Fitting a nanobody to an anti-sigma factor antagonist from Cellulomonas

The site on this Cellulomonas anti-sigma factor antagonist posed the problem of gripping a surface with few large side chains. Much of it was an alanine-rich helix ending in a glycine loop, offering little besides methyl groups and backbone. Beside it ran a strand with exposed hydrogen-bonding groups, and aspartates and arginines lay around the edges. All structures here were modelled, and every verdict on binding is a prediction drawn from the modelled interface rather than a measurement.

Target sequence: MHRTTSITVQDDGTVTTVRLSGEIDVTTRDAGRRAVAAAAAGGLPVVLDLREVEFIDSSGVAFLLQCHRACTSAGLDCRLRDVPRQAEVVLTVLGLRDVLPVVRDHASAGR

Starting nanobody: QVQLQESGGGLVQPGGSLRLSCAASGTTLISNDVGWYRQAPGKERELVASILEGDNIYYAESVEGRFTISRDNVKNTLYLQMNSLKPEDTAMYYCRDFDTQSWGQGTQVTVSS

This is the structural model for those sequences.
């Protein structure tokens, strides 16, 4: 059983959060691209929140890379948040952990 | 000095319609990236619809098919036509000019029976 993909764009005055849920695959591409373009127009750092993502494949990872590139081309910081285990495994297998930065919970002592 | 003024909000029954307007001065909305946000009590401000360069239009999934964003080049005015309104559309609605990063003061939309 899988969930329908959902995307929202929320702004708290300090970051813009693009919240993704369900399965992130080739079907996410067009709606996701438009959502991220609108998020970047807000001029704040962008967070891609993956807490409710249940599945991601290679097409979904390509989408995340495109999102990151769109934000950085606009001069904005872009980070992943709450990456679920399945997505973490996929990013690791593809060698992309260093390319897609993640929001850190504990930054001070762990250099 | 950029000023954005929303109007057209009000109280409406479920299933009703409203058209919001955003009149601008000190900027030209027809050449800028523009959008509508809404904020319900206790929630973050959500992007509802936007028009970006190249007539790239975004709608939040919760409003797609019911809301239409448009602008009038002659009047320098951005619109949001809201049809089939639901109680969950109740919020303060804000116009935004992304090029100047300006916000309006908002207009209240209340949908209740």
């Amino acid at each position: 059983m899988h969930r329908t993909t959902s995307i929202t764009v929320q702004d708290d005055g300090t970051v813009t959060t693009v919240r993704l849920s369900g399965e992130i695959d080739v079907t996410t591409r067009d709606a996701g691209r438009r959502a991220v373009a609108a998020a970047a127009a807000g001029g704040l750092p962008v967070v891609l929140d993956l807490r409710e993502v249940e599945f991601i494949d290679s097409s979904g990872v390509a989408f995340l890379l495109q999102c990151h590139r769109a934000c950085t081309s606009a001069g904005l910081d872009c980070r992943l948040r709450d990456v679920p285990r399945q997505a973490e495994v996929v990013l690791t297998v593809l060698g992309l952990r260093d390319v897609l930065p993640v929001v850190r919970d504990h930054a001070s002592a762990g250099r | 000095q950029v000023q954005l003024q929303e109007s057209g909000g009000g109280l409406v029954q479920p299933g009703g319609s409203l058209r919001l307007s955003c009149a601008a001065s000190g900027t030209t909305l027809i050449s800028n990236d523009v959008g509508w946000y809404r904020q319900a009590p206790g929630k973050e401000r959500e992007l509802v619809a936007s028009i970006l360069e190249g007539d790239n239009i975004y709608y939040a999934e919760s409003v797609e098919g019911r809301f239409t964003i448009s602008r009038d080049n002659v009047k320098n005015t951005l619109y949001l036509q809201m049809n089939s309104l639901k109680p969950e559309d109740t919020a303060m609605y804000y116009c935004r000019d992304f090029d100047t990063q300006s916000w309006g003061q908002g207009t209240q939309v209340t949908v209740s029976s």

Residues are numbered sequentially along each chain, not by an antibody scheme. Initially, the binder's framework residues R45 and L47 made backbone hydrogen bonds with target D11 and V9. Its CDR2 lay against the helix, while CDR3 reached target D11, A41 and G42. Every mutation was made in the binder and judged against the parent sequence, meaning the best design up to that point.

Round 1 introduced D33N+L52V+N56S. Binder D33 in CDR1 and N56 in CDR2 had no consistent contact with the target, while L52 in CDR2 rested on target A37 and A38. The combination was predicted to improve binding and became the parent sequence. V52 kept both alanine contacts, N33 grazed target A41, and S56 grazed target R34. Removing a charge and trimming side chains may have suited the shallow helix face, but no single mutation could be credited.

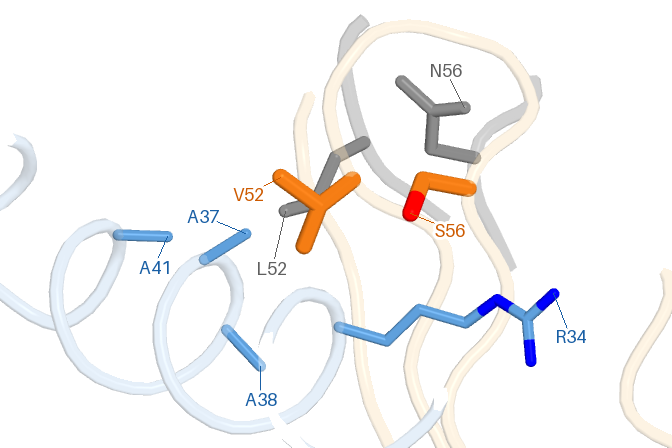
L52V and N56S near target R34, A37, A38 and A41, with old side chains in gray, new ones in orange and target residues in blue. Dashes in these pictures mark polar contacts in a single prediction; the text follows the consensus of the predictions, so the two can differ.

Round 2 tested F98Q in CDR3, where the phenylalanine covered target A41 and G42. The modelled interface deteriorated, and the mutation was dropped. Q98 reached the same residues, and binder Y58 added a contact with target A38, so the contacts did not explain the loss. In this background, a flat ring may have covered the spot better than a flexible amide.

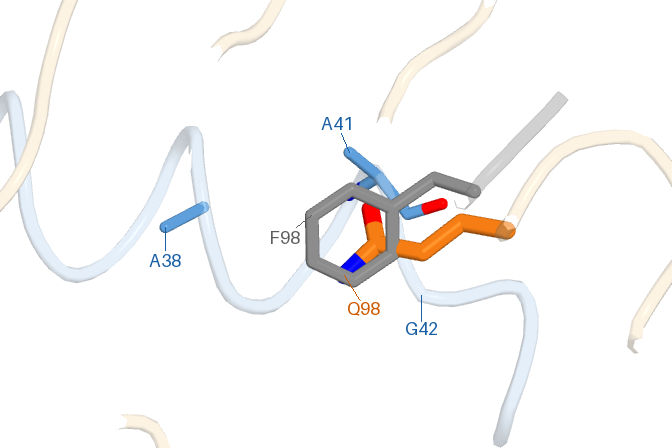
F98Q beside target A38, A41 and G42.

Round 3 combined N33Y+V52L+Q101N. Binder N33 had brushed target A41, V52 lay on A37 and A38, and Q101 in CDR3 now hydrogen-bonded to the backbone of target G42. These mutations were predicted to impair binding severely and were discarded. The variant could not be placed reliably on the target. Added bulk at the helix or a shorter reach from position 101 could have been responsible.

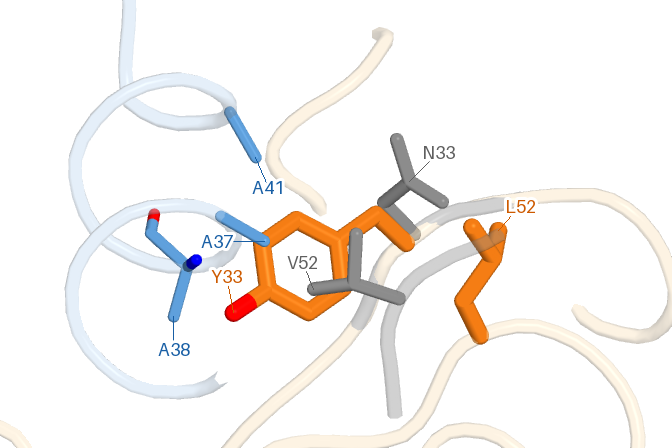
V52L and N33Y, overlaid on the parent's pose, near target A37, A38 and A41.

In round 4, Y58L replaced the CDR2 tyrosine lying against target R34 and A35. Predicted binding weakened, so the tyrosine stayed. Leucine touched the same residues, but probably offered less than a broad aromatic ring, which can lie along an arginine side chain and cover a neighbouring alanine.

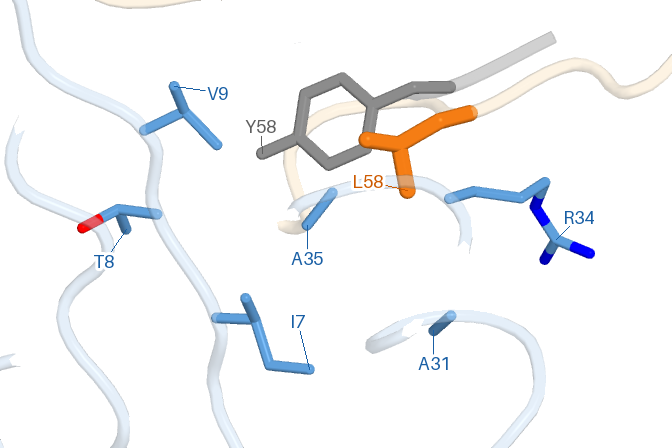
Y58L among target I7, T8, V9, R34 and A35.

Round 5 made D55S, at a CDR2 aspartate with no persistent target contact. The modelled interface improved, and S55 joined the parent sequence. The serine made only glancing contact with target R34 and A37. A small neutral residue may have approached the helix more easily than a strongly hydrated carboxylate, even with an arginine nearby.

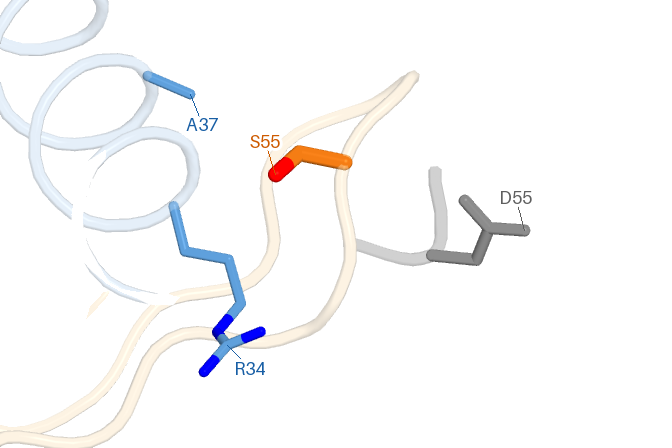
D55S near target R34 and A37, with the earlier binder overlaid on the new pose.

Round 6 tried S56Y, where the serine had by then settled against target R34. This was predicted to impair binding, and the parent sequence was kept. The tyrosine lay on target R33 and A37, and binder I57 gained a backbone hydrogen bond to R34, but binder E44 lost its salt bridge with target R19. The larger residue may have shifted the nanobody, gaining contact on the helix at the expense of the strands.

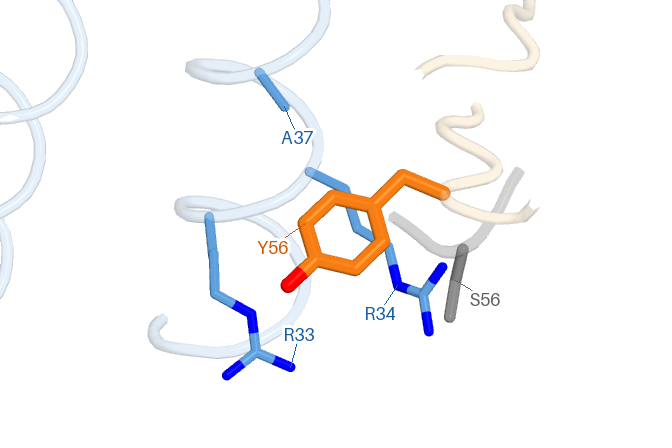
S56Y beside target R33, R34 and A37.

Round 7 brought together S50N+Y58K+F98W. Binder S50 in CDR2 had skimmed target A38, Y58 lay on R34 and A35, and F98 covered A41 and G42. The modelled interface deteriorated sharply, and none of the mutations was retained. No dependable binding arrangement emerged. Lysine near target R34 may have been repelled, and the larger residues may have crowded the helix, but these effects could not be separated.

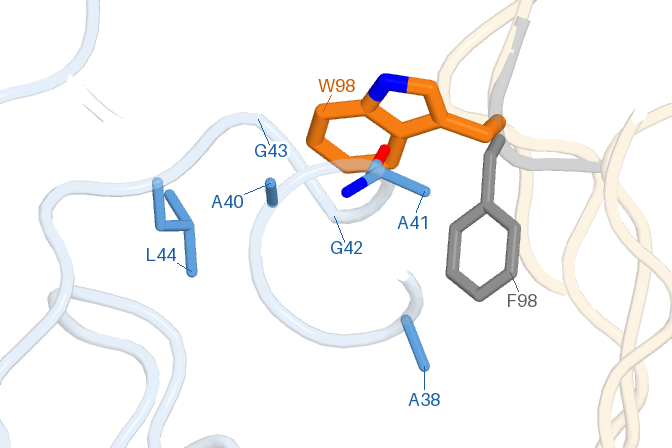
F98W, overlaid on the parent's pose, near target A38, A41, G42 and L44.

Round 8 returned to F98Q, now with S55 present and the phenylalanine still on target A41 and G42. The mutation was predicted to impair binding and was set aside. Q98 kept both contacts and binder N33 moved against target A41, but binder Q101 lost its hydrogen bond to the G42 backbone. That loss may have contributed, although it had not appeared in round 2.

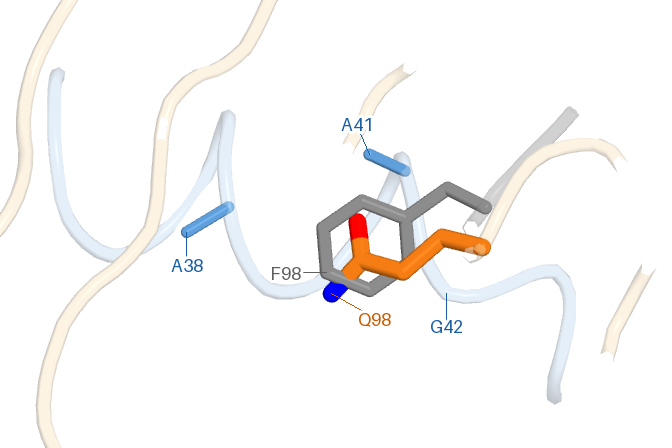
F98Q with target A38, A41 and G42.

Round 9 tested R96P. This CDR3 arginine formed a salt bridge with target D11 and a hydrogen bond to the backbone of G42. Predicted binding fell steeply, so proline was rejected. The model found no convincing placement for the variant. Proline could supply neither interaction, and its rigid backbone may also have distorted the base of the loop.

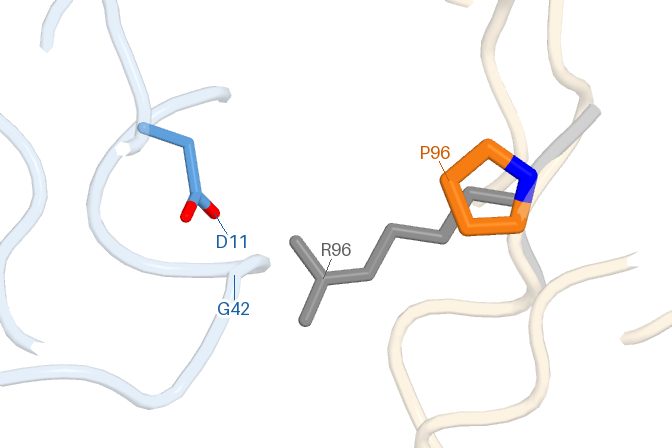
R96P, overlaid on the parent's pose, near target D11 and G42.

In round 10, R96K changed the same arginine linking target D11 and G42. It was predicted to improve binding and was carried forward. Lysine kept the salt bridge but gave up the hydrogen bond. Binder Y37 and W103 closed against target D11, N33 rested on target A41, and binder E44 no longer sat close to the like-charged target D12. The positive charge was apparently what mattered, and a slimmer side chain may have let the framework settle more closely.

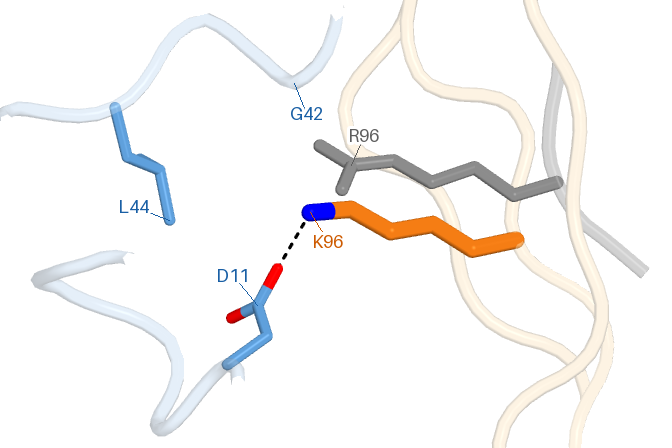
R96K near target D11, G42 and L44.

Round 11 made Y58T, with the tyrosine now spanning target R34, A35 and A38. The modelled interface deteriorated greatly, and Y58 remained. Threonine touched only R34, and a new salt bridge from binder E64 to that arginine did not compensate. Together with the leucine result, this suggested that position 58 needed a large surface to cover the helix.

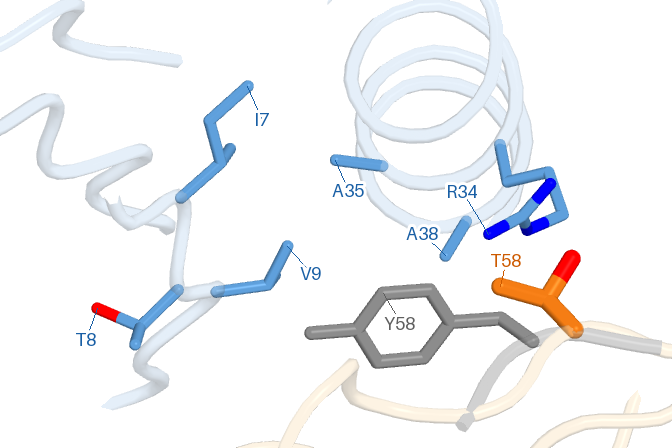
Y58T among target V9, R34, A35 and A38.

Round 12 tested N33Y alone, replacing the asparagine resting on target A41. A large loss of binding was predicted, and the parent sequence stood. The tyrosine made no lasting contact with the target, perhaps because its ring could not fit where the small amide had. This mutation might therefore have contributed to the result in round 3.

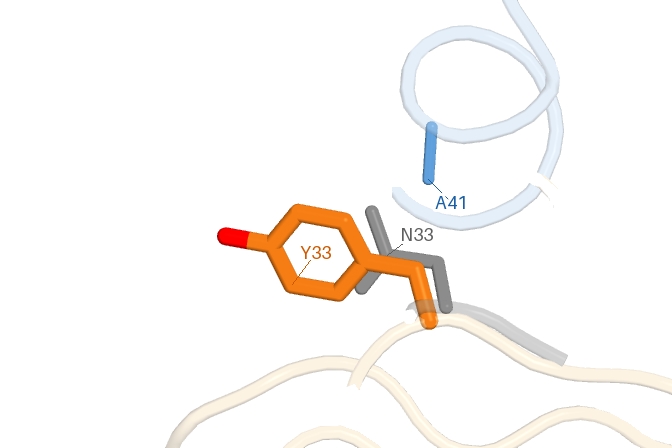
N33Y beside target A41.

Round 13 combined Y58F+K96E+F98W. Binder Y58 covered target R34, A35 and A38, K96 paired with D11, and F98 lay on A41 and G42. The set was predicted to impair binding heavily and was not kept. No trustworthy complex was obtained. Placing glutamate opposite target D11 was the likeliest cause, since it would turn attraction into repulsion, but none of these mutations was tested alone.

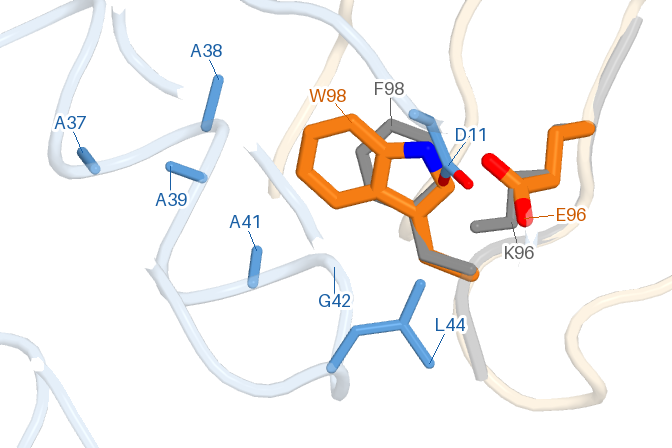
F98W and K96E, overlaid on the parent's pose, near target D11, A38, A41 and G42.

Round 14 applied F98Q to the parent sequence carrying K96, in which the phenylalanine still covered target A41 and G42. The modelled interface improved, and Q98 was adopted. Glutamine touched only G42, while binder N33 gained a hydrogen bond to the backbone of target A41. Since R96K was the only sequence difference from round 8, lysine may have allowed an arrangement in which removing the ring gave N33 access to that backbone. The same mutation had thus given opposite predictions in different backgrounds.

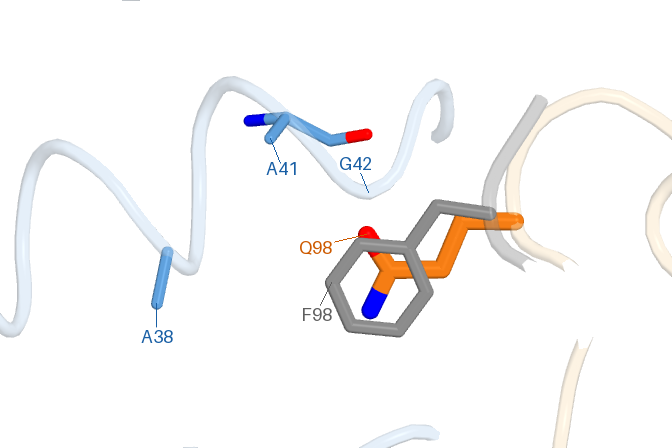
F98Q near target A38, A41 and G42.

Round 15 introduced S50K at the serine that lightly touched target A38. The modelled interface deteriorated markedly, and serine was retained. The variant had no well-defined position on the target. A long, charged side chain probably found neither room nor an acidic partner against the alanines.

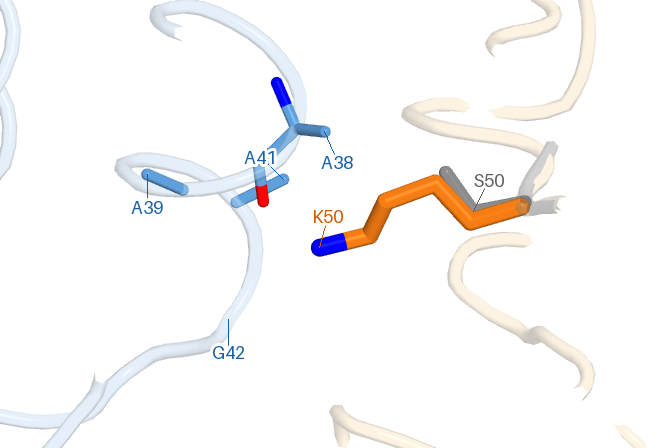
S50K, overlaid on the parent's pose, near target A38, A39, A41 and G42.

Round 16 tried V52I, where the valine now rested on target A41. Predicted binding was essentially unchanged, so the parent sequence was kept. Isoleucine reached target A37 as well as A41, suggesting that an extra methylene could be accommodated here without adding much.

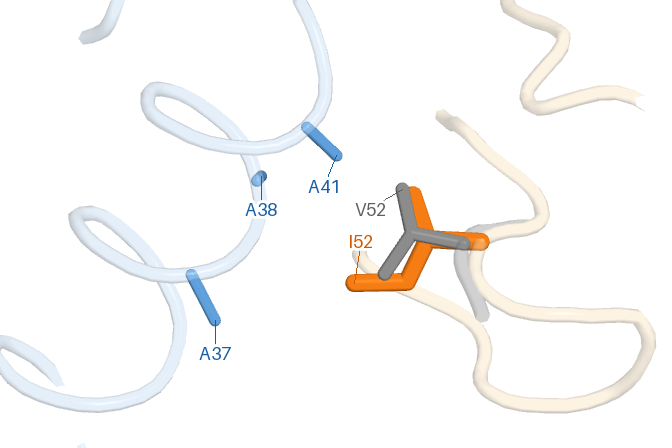
V52I beside target A37, A38 and A41.

The best design overall came from round 14 and carried D33N+L52V+D55S+N56S+R96K+F98Q. It was predicted to bind far better than the starting nanobody, with a confidently modelled interface.

Final nanobody: QVQLQESGGGLVQPGGSLRLSCAASGTTLISNNVGWYRQAPGKERELVASIVEGSSIYYAESVEGRFTISRDNVKNTLYLQMNSLKPEDTAMYYCKDQDTQSWGQGTQVTVSS

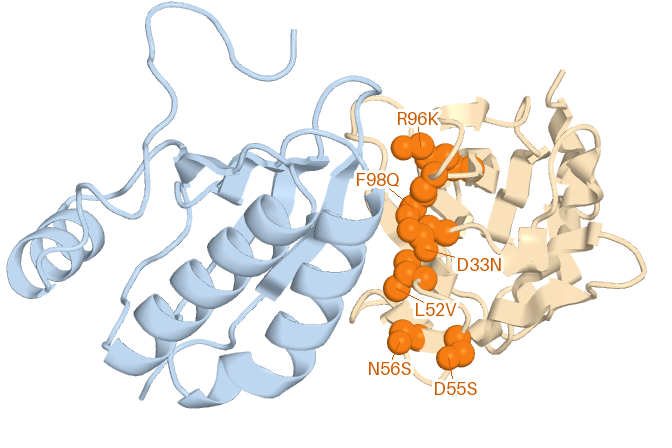
The whole final complex, with the target in pale blue, the binder in pale orange and side chains that differ from the start as orange spheres.

Along the target's strands, the predictions favored backbone pairing from binder R45 and L47, with E44 bridging to target R19, although these positions were never mutated. Target D11 called for a positive charge at binder position 96, preferably lysine, with Y37 and W103 alongside. On the helix, the models preferred a broad tyrosine at binder position 58 over target R34, A35 and A38, valine or isoleucine at 52, and small neutral residues at 50, 55 and 56. At the helix end, binder N33 and Q101 supplied amides for the backbone of target A41 and G42, while glutamine at 98 was favored only once K96 was present.

The predictions argued against bulky residues at binder positions 33, 50 and 56, smaller aliphatic or polar replacements for Y58, and loss of the positive charge at 96. Overall, they favored a firm charge pair, one broad ring on the helix, and otherwise modest side chains that let the two proteins approach closely.